# Side-chain changes in a minibinder against a Ruminococcus LSM domain-containing protein

The target was an LSM domain-containing protein from Ruminococcus.

Target sequence: MVMKDFAPYFDFETKVKITTADAQSFIGVITGFEDELDTESKKDELELDVGDRYVMIEMPDIVSVEKV

Starting binder: SAFPMRITLDDGKIAHIIAALAGNILTVTLRKPSGEIEKFNFPVPSDPSEAQVRELASKIVDTLAENLPGLDEDATREKLARRLMRMIFNP

A model of the two together, with the target as the first chain:
């Protein structure tokens, strides 16, 4: 998925479930985005606040996003 | 276009902003380390020059600094200003 697919959830309030290609799921609030030019992975990365920590998720690995 | 940005404050605390342009109004939403949300509106000229964009970015950073203890170091402020300018130029 690409940054535009997450734009509806850029409000710091909406909780989402992010599912990755390896079938992992993350539930939290989208708090950040890092451009592929600025990442060590050389991929766009999404930041998610899962309550007790921030999780960085490579956007090509994301297969779905849904509001919870 | 809108996208969230992480700000690491001088004391190591984390804040976030989202900048979203709708018409000629740029809305900047600040999420403080406490979780408190504030919103600020900035008018944007039509077809702004590089100088106008730089001035707008500086004004945004000054406003954020008034509401964020720990946004004082020149390097931190300049990095944020550059990111804001990039967003305004490529909406």
């Amino acid at each position: 998925m690409v940054m535009k697919d997450f734009a509806p959830y850029f409000d710091f309030e909406t909780k989402v479930k992010i599912t990755t290609a390896d079938a992992q799921s993350f539930i939290g609030v989208i708090t950040g985005f890092e451009d592929e030019l600025d990442t060590e992975s050389k991929k766009d990365e999404l930041e998610l606040d899962v309550g007790d920590r921030y999780v960085m998720i490579e956007m090509p690995d994301i297969v779905s996003v849904e509001k919870v | 276009s809108a996208f969230p940005m992480r700000i690491t404050l001088d004391d190591g605390k984390i804040a976030h902003i989202i900048a979203a342009l709708a018409g000629n109004i740029l809305t900047v939403t600040l999420r403080k380390p406490s979780g408190e949300i504030e919103k600020f509106n900035f008018p944007v000229p039509s077809d702004p020059s590089e100088a106008q964009v730089r001035e707008l970015a500086s004004k945004i950073v000054d406003t954020l600094a008034e509401n964020l203890p720990g946004l004082d170091e020149d390097a931190t402020r300049e990095k944020l200003a550059r990111r804001l300018m990039r967003m305004i130029f490529n909406p």

Every structure and outcome here reflects a computational prediction, and none was measured in an experiment.

Design 1. The starting binder received Ile14→Arg in strand 2 and Arg31→Lys in strand 3. Ile14 had rested against the target's Tyr54, while Arg31 had touched target Phe12 and formed a salt bridge with Asp49. The pair was predicted to improve binding greatly, and this design became the reference. Arg14 and Lys31 kept the aromatic contacts, the Asp49 bridge disappeared, and binder Pro4 and Arg83 gained packing against target Met3 and Phe33, respectively. Added positive charge may have suited this acidic target, but neither change could be credited alone.

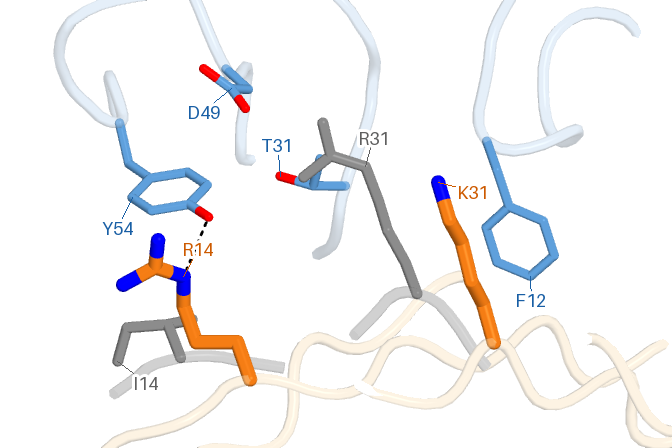
Ile14→Arg and Arg31→Lys near target Phe12, Asp49 and Tyr54, with old side chains gray, new ones orange and target residues blue. Only one of the repeated predictions is pictured each time, with dashes for its possible hydrogen bonds; the discussion ignores those that don't recur across predictions.

Design 2. Met5→Ile in strand 1 was combined with Arg83→Asn in helix 2. Met5 had only grazed target Thr31 and Gly32, whereas Arg83 had lain against Phe33, hydrogen-bonded to its backbone and paired with Glu34 and Asp38. The design underperformed the reference in silico by a wide margin. Ile5 remained peripheral, and Asn83 kept only the Phe33 packing. The lost polar contacts were the likelier cause, although the changes were not separated.

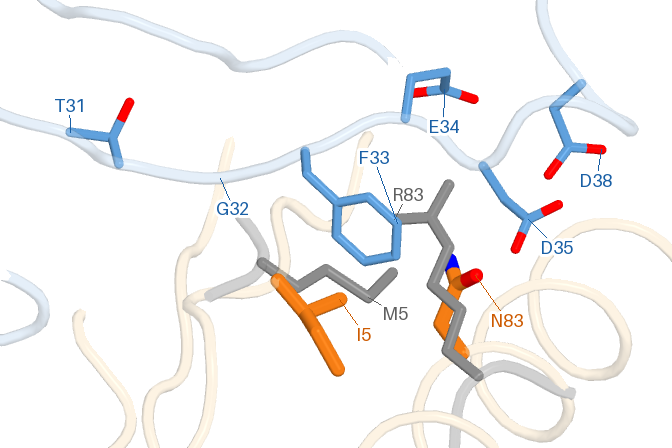
Met5→Ile and Arg83→Asn beside target Thr31 through Asp35 and Asp38.

Design 3. Arg6→His altered a strand 1 residue that had touched target Tyr54, formed a salt bridge with Glu47 and shared a backbone hydrogen bond with Thr31. Predicted binding was severely impaired. His6 hydrogen-bonded to target Glu34 and Glu47, but the salt bridge and the Thr31 and Tyr54 contacts were gone. A short, mostly neutral ring was probably a poor substitute for a long cation among these carboxylates.

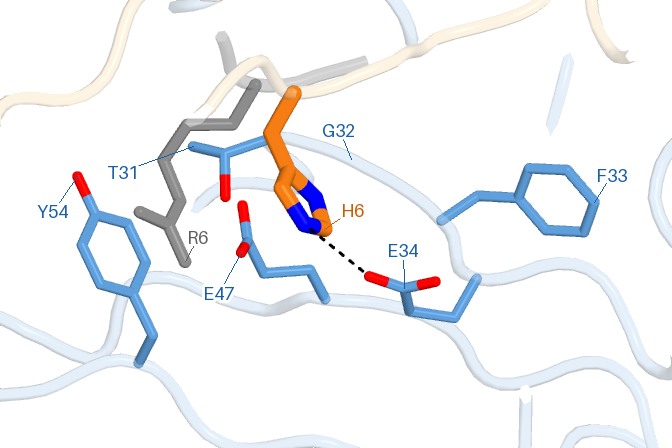
Arg6→His with target Thr31, Glu34, Glu47 and Tyr54.

Design 4. In strand 2, His16→Val replaced a ring that had sat against the target's Phe12 and Thr31. This design fell far below the reference in silico. The binder could not be placed reliably on the target, so there were no new contacts to interpret. Valine may have been too short to fill the space left by histidine.

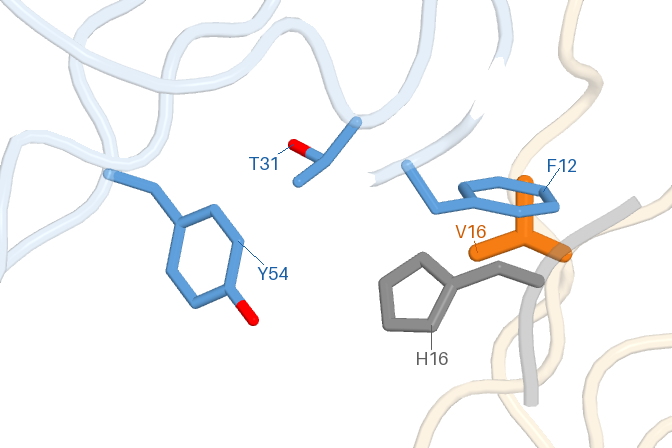
His16→Val with target Phe12, Thr31 and Tyr54.

Design 5. Thr29→Glu changed a strand 3 neighbor of target Phe12. It was predicted to impair binding sharply. Glu29 still touched Phe12, and binder Arg6 and Arg14 even gained salt bridges, though Arg6 left target Tyr54. The contacts did not explain the drop; one possibility was the cost of bringing another negative charge toward an acidic surface.

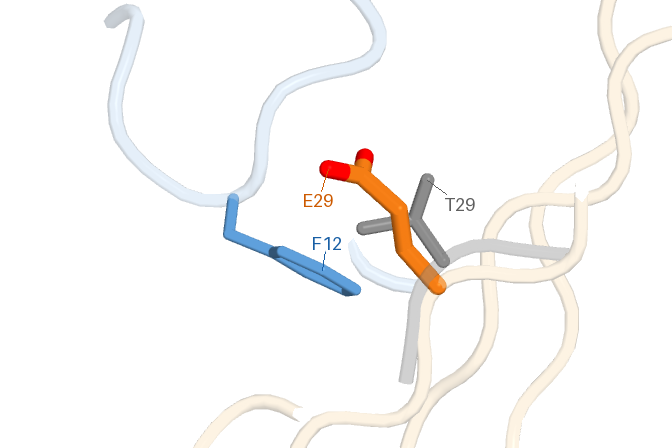
Thr29→Glu next to target Phe12.

Design 6. Pro4→Ala in strand 1 came with Ile37→Val in strand 4. Pro4 had nestled among target Met3, Phe10 and Gly32, while Ile37 had only brushed Phe12. The design heavily underperformed in silico, and no dependable arrangement of the complex emerged. Proline's more central position made its loss the stronger suspect, without excluding an effect of Val37.

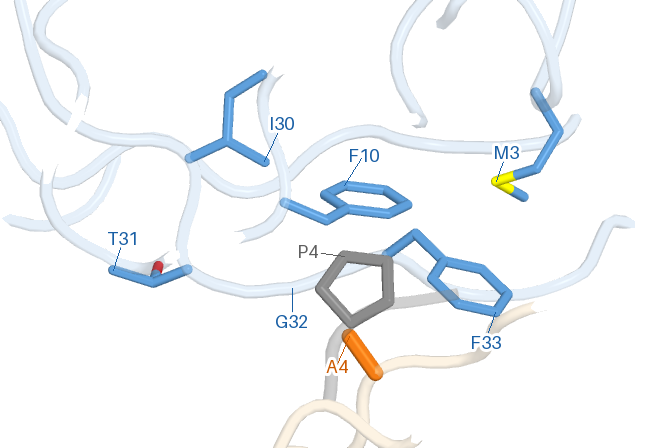
Pro4→Ala among target Met3, Phe10, Gly32 and Phe33.

Design 7. The changes were Pro4→Asp and, in strand 2, Ile18→Leu. Pro4 had contacted target Met3, Phe10 and Gly32, and Ile18 had covered the target loop from Phe10 to Phe12. A large loss of binding was predicted. Again the binder's placement was too uncertain to read. A carboxylate in a largely nonpolar site was plausibly costly, though leucine's different branching could also have mattered.

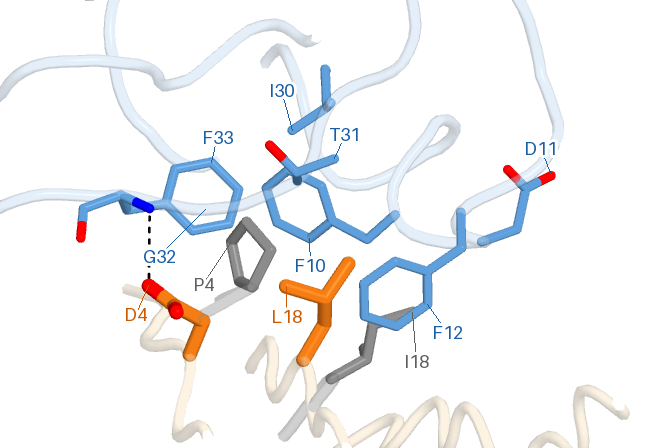
Pro4→Asp and Ile18→Leu with target Phe10 through Phe12 and Ile30 through Phe33.

Design 8. Arg83→Tyr replaced the helix 2 arginine that had bridged to target Glu34 and Asp38, leaned on Phe33 and hydrogen-bonded to its backbone. The design far outperformed the reference in silico and took its place. Tyr83 packed against target Phe33 and Asp35 and hydrogen-bonded to the backbone of each. Meanwhile, binder Arg6 picked up a salt bridge to Glu34, and Arg14 to Glu47. A rigid ring with a hydroxyl tip seemed to suit this stretch of exposed backbone, while other residues met the nearby charges.

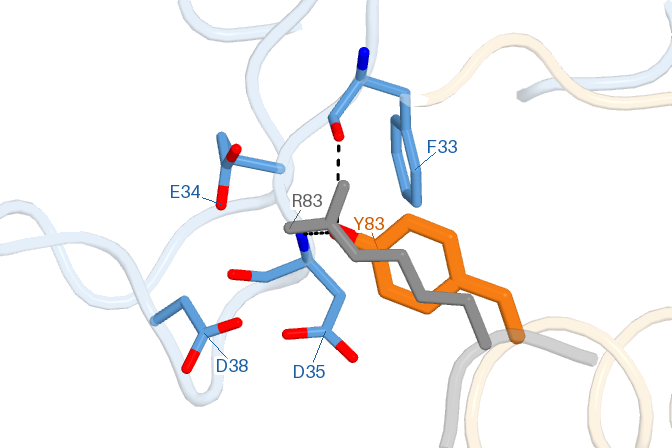
Arg83→Tyr with target Phe33, Glu34, Asp35 and Asp38.

Design 9. Arg82→Glu reversed the charge of a helix 2 residue that had paired with target Asp35 and Asp38 and touched Leu37. Modelled binding was much weaker than for design 8. Glu82 made no lasting contact with the target. Most likely the change had turned attraction to this acidic loop into repulsion.

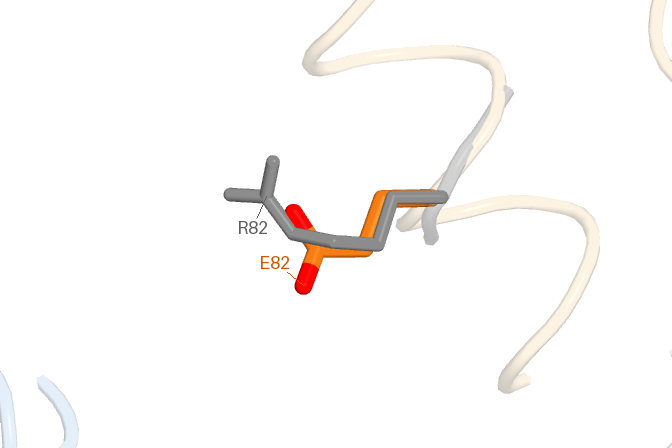
Arg82→Glu, with the old binder laid onto the new pose and no target residue close enough to be drawn.

Design 10. Met87→Tyr changed a helix 2 residue that had made no consistent contact with the target. It was predicted to improve binding and was carried forward in the new reference. Tyr87 reached target Met3 and Phe33, and the neighboring binder Arg86 exchanged its salt bridge to Asp44 for bridges to Asp35 and Glu36. The ring probably helped by covering nonpolar surface that methionine had left unused.

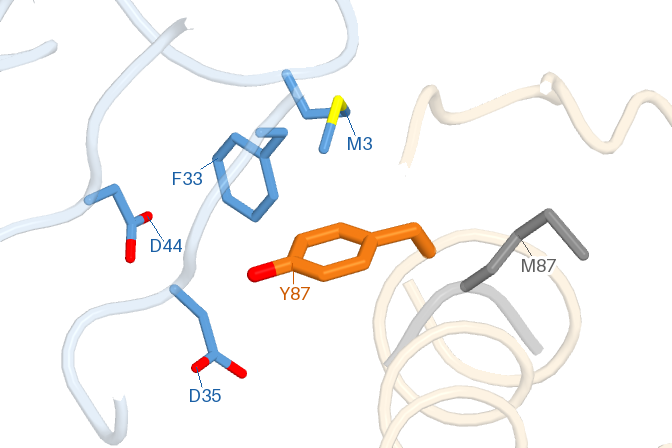
Met87→Tyr with target Met3, Phe33, Asp35 and Asp44.

Design 11. Pro4→Ser and Arg6→Asn were made together in strand 1. Pro4 had touched target Met3, Phe10, Gly32 and Phe33, and Arg6 had bridged to Glu34 and Glu47. The pair underperformed design 10 in silico. Ser4 retained only Phe10 and Gly32, while Asn6 lay against Gly32 and Glu34 and hydrogen-bonded to the latter. Reduced packing, lost charge pairing or both could have been responsible.

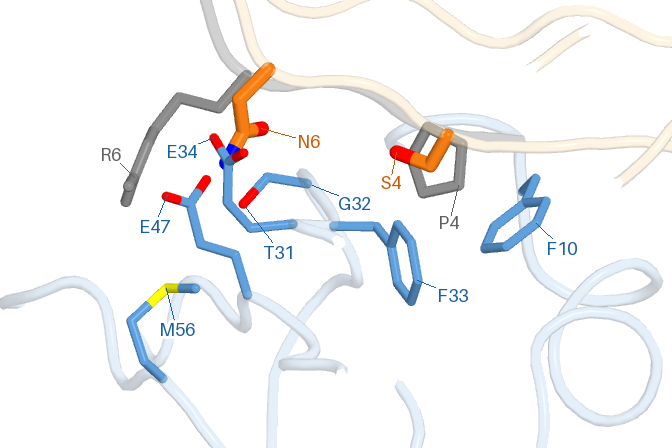
Pro4→Ser and Arg6→Asn with target Phe10, Gly32, Phe33, Glu34 and Glu47.

Design 12. Tyr83→Met exchanged the ring that had rested on target Phe33 and Asp35 and hydrogen-bonded to their backbone. The change was predicted to impair binding. Met83 kept the Phe33 packing but lost Asp35 and the hydrogen bonds, suggesting that nonpolar bulk supplied only part of what tyrosine offered.

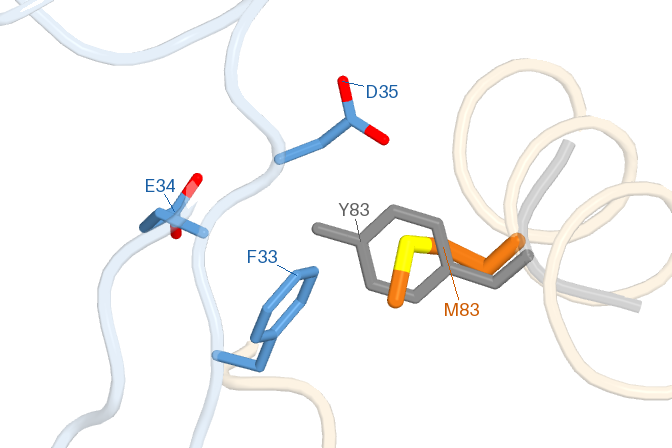
Tyr83→Met beside target Phe33, Glu34 and Asp35.

Design 13. Near the start of strand 1, Ala2→Phe enlarged a side chain that had touched target Phe10. In silico, the design underperformed the reference substantially. Phe2 reached target Met3 and Ala7 as well as Phe10, while binder Ile18 lost touch with Asp11. These contacts did not account for so large a decline, though the ring may have disturbed how the sheet sat.

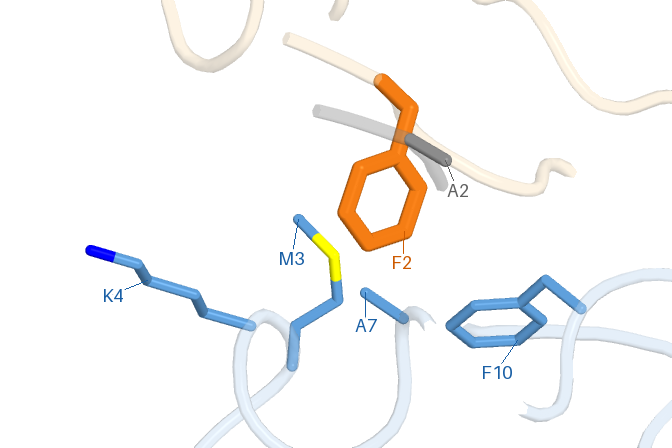
Ala2→Phe with target Met3, Lys4, Ala7 and Phe10.

Design 14. Arg6→Asn was paired with His16→Met. Arg6 had formed salt bridges with target Glu34 and Glu47; His16 had contacted Phe12, Thr31 and Tyr54 and hydrogen-bonded to Glu47. Together they were predicted to impair binding greatly. Asn6 hydrogen-bonded to target Glu34 and the Phe33 backbone, and Met16 kept only Phe12 and Thr31. Neither position now engaged Glu47, a plausible cause that could not be assigned to either change alone.

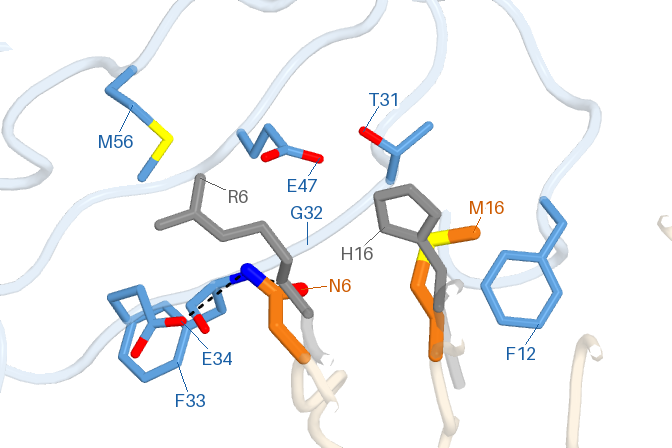
Arg6→Asn and His16→Met with target Phe12, Thr31, Phe33, Glu34 and Glu47.

Design 15. Tyr83→His put a smaller ring where tyrosine had met target Phe33 and Asp35 and their backbone. The reference outperformed this design in silico. His83 touched Phe33 and hydrogen-bonded to Asp35, but the bonds to the target backbone were absent. Histidine probably lacked the reach of tyrosine's hydroxyl; asparagine and methionine had likewise missed the backbone from this position.

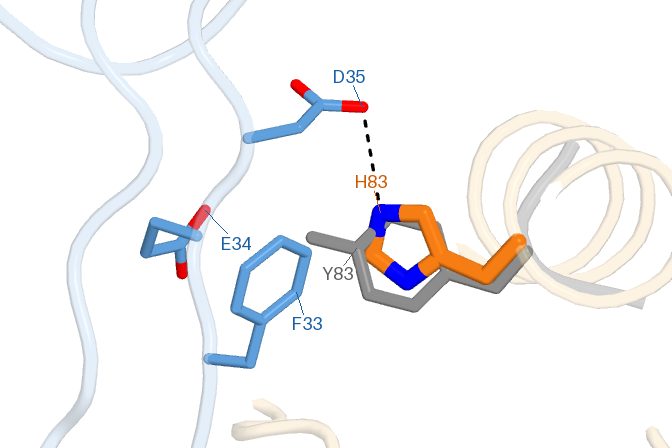
Tyr83→His beside target Phe33, Glu34 and Asp35.

Design 16. Arg82→Tyr replaced the helix 2 side chain that had bridged to target Asp35 and Asp38 and lain against Leu37. Computed binding declined. Tyr82 packed against Asp35 and Leu37 and hydrogen-bonded to Asp35, but could form no salt bridge. Taken with the glutamate result, this pointed to positive charge as the useful property at position 82.

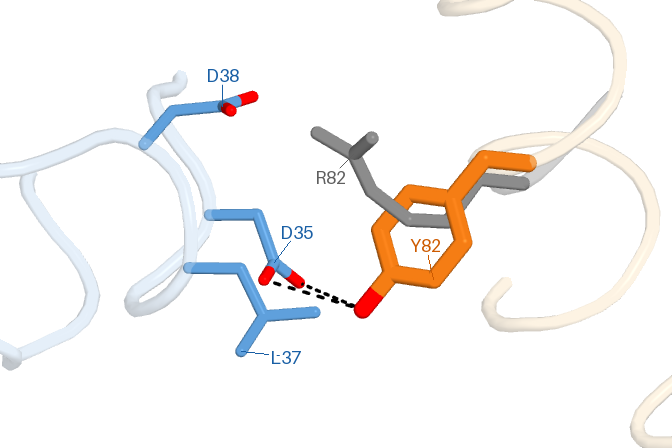
Arg82→Tyr with target Asp35, Leu37 and Asp38.

Design 17. In strand 3, Lys31→Tyr changed a residue that had run alongside target Phe12. A marked impairment of binding was predicted. Tyr31 kept that contact and added a hydrogen bond to the backbone of target Asp11, but binder Thr29 lost Phe12, and His16 traded its bond to Glu47 for one to the Thr31 backbone. The stiff ring may have displaced neighbors that a flexible chain had accommodated.

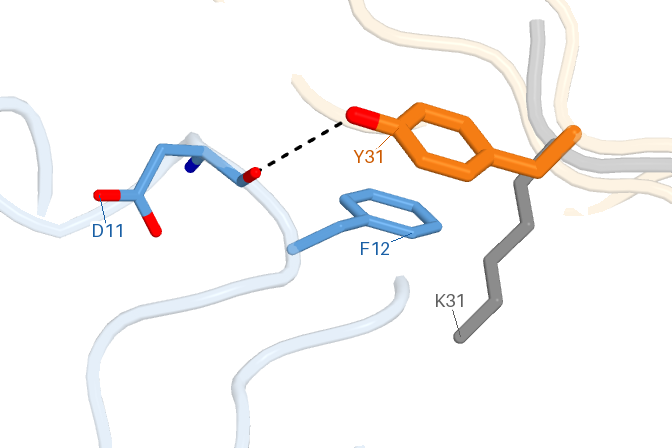
Lys31→Tyr next to target Asp11 and Phe12.

Design 18. Pro4→Ala was combined with Lys31→Trp. Pro4 had fitted among target Met3, Phe10, Gly32 and Phe33, and Lys31 had touched Phe12. The design trailed far behind the reference in silico. Ala4 lost Met3 and Phe33, while Trp31 contacted Phe12 and target Thr31. Thinner packing at binder position 4 and excess bulk at position 31 both fitted earlier results, but their shares remained unresolved.

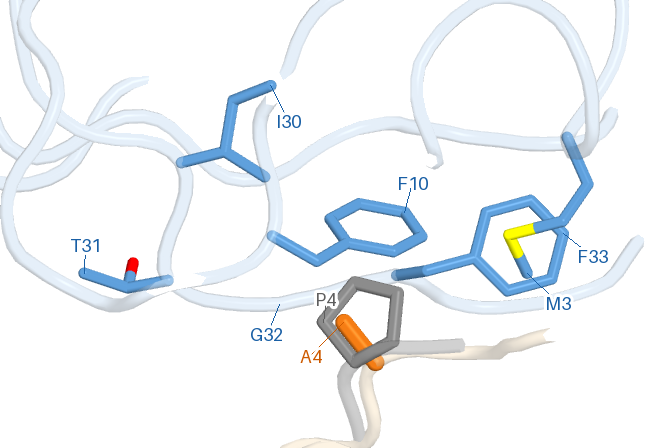
Pro4→Ala with target Met3, Phe10 and Ile30 through Phe33.

The best overall was design 10, which carried Ile14→Arg, Arg31→Lys, Arg83→Tyr and Met87→Tyr. It far outperformed the starting binder in silico, and its interface was predicted with confidence.

Final binder: SAFPMRITLDDGKRAHIIAALAGNILTVTLKKPSGEIEKFNFPVPSDPSEAQVRELASKIVDTLAENLPGLDEDATREKLARYLMRYIFNP

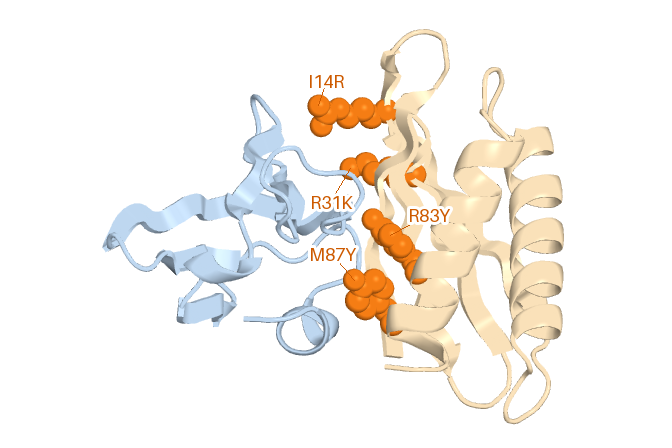
The whole final complex, with the target pale blue, the binder pale orange and the side chains that differ from the start as orange spheres.

On the binder's helix 2, the predictions favored tyrosines beside positive charges. The clearest gain from an isolated change came from Tyr83, which combined packing with hydrogen bonds to the backbone of target Phe33 and Asp35. Tyr87 extended the nonpolar contact over target Met3 and Phe33. Binder Arg82 and Arg86 met the acidic loop from Asp35 to Asp38, and Lys79 paired with target Glu34, though of these basic residues only Arg82 was varied.

On the binder's sheet, the predictions favored compact packing and partners for the target's glutamates. Pro4 fitted among target Met3, Phe10, Gly32 and Phe33, with a small Ala2 nearby. Binder Arg6, Arg14 and His16 converged on target Glu47, and His16, Ile18, Thr29 and a flexible Lys31 surrounded target Phe12. The case for Pro4, Arg14 and Ile18 was less direct, since each was changed only alongside another residue.

The predictions disfavored glutamate at binder positions 29 and 82, loss of arginine at 6 or 82, large rings at 2 or 31, and designs that replaced Pro4, His16 or Tyr83. Extra contacts did not by themselves improve predicted binding: new aromatic rings were favored beside the target's Phe33, but not beside its Phe10 or Phe12.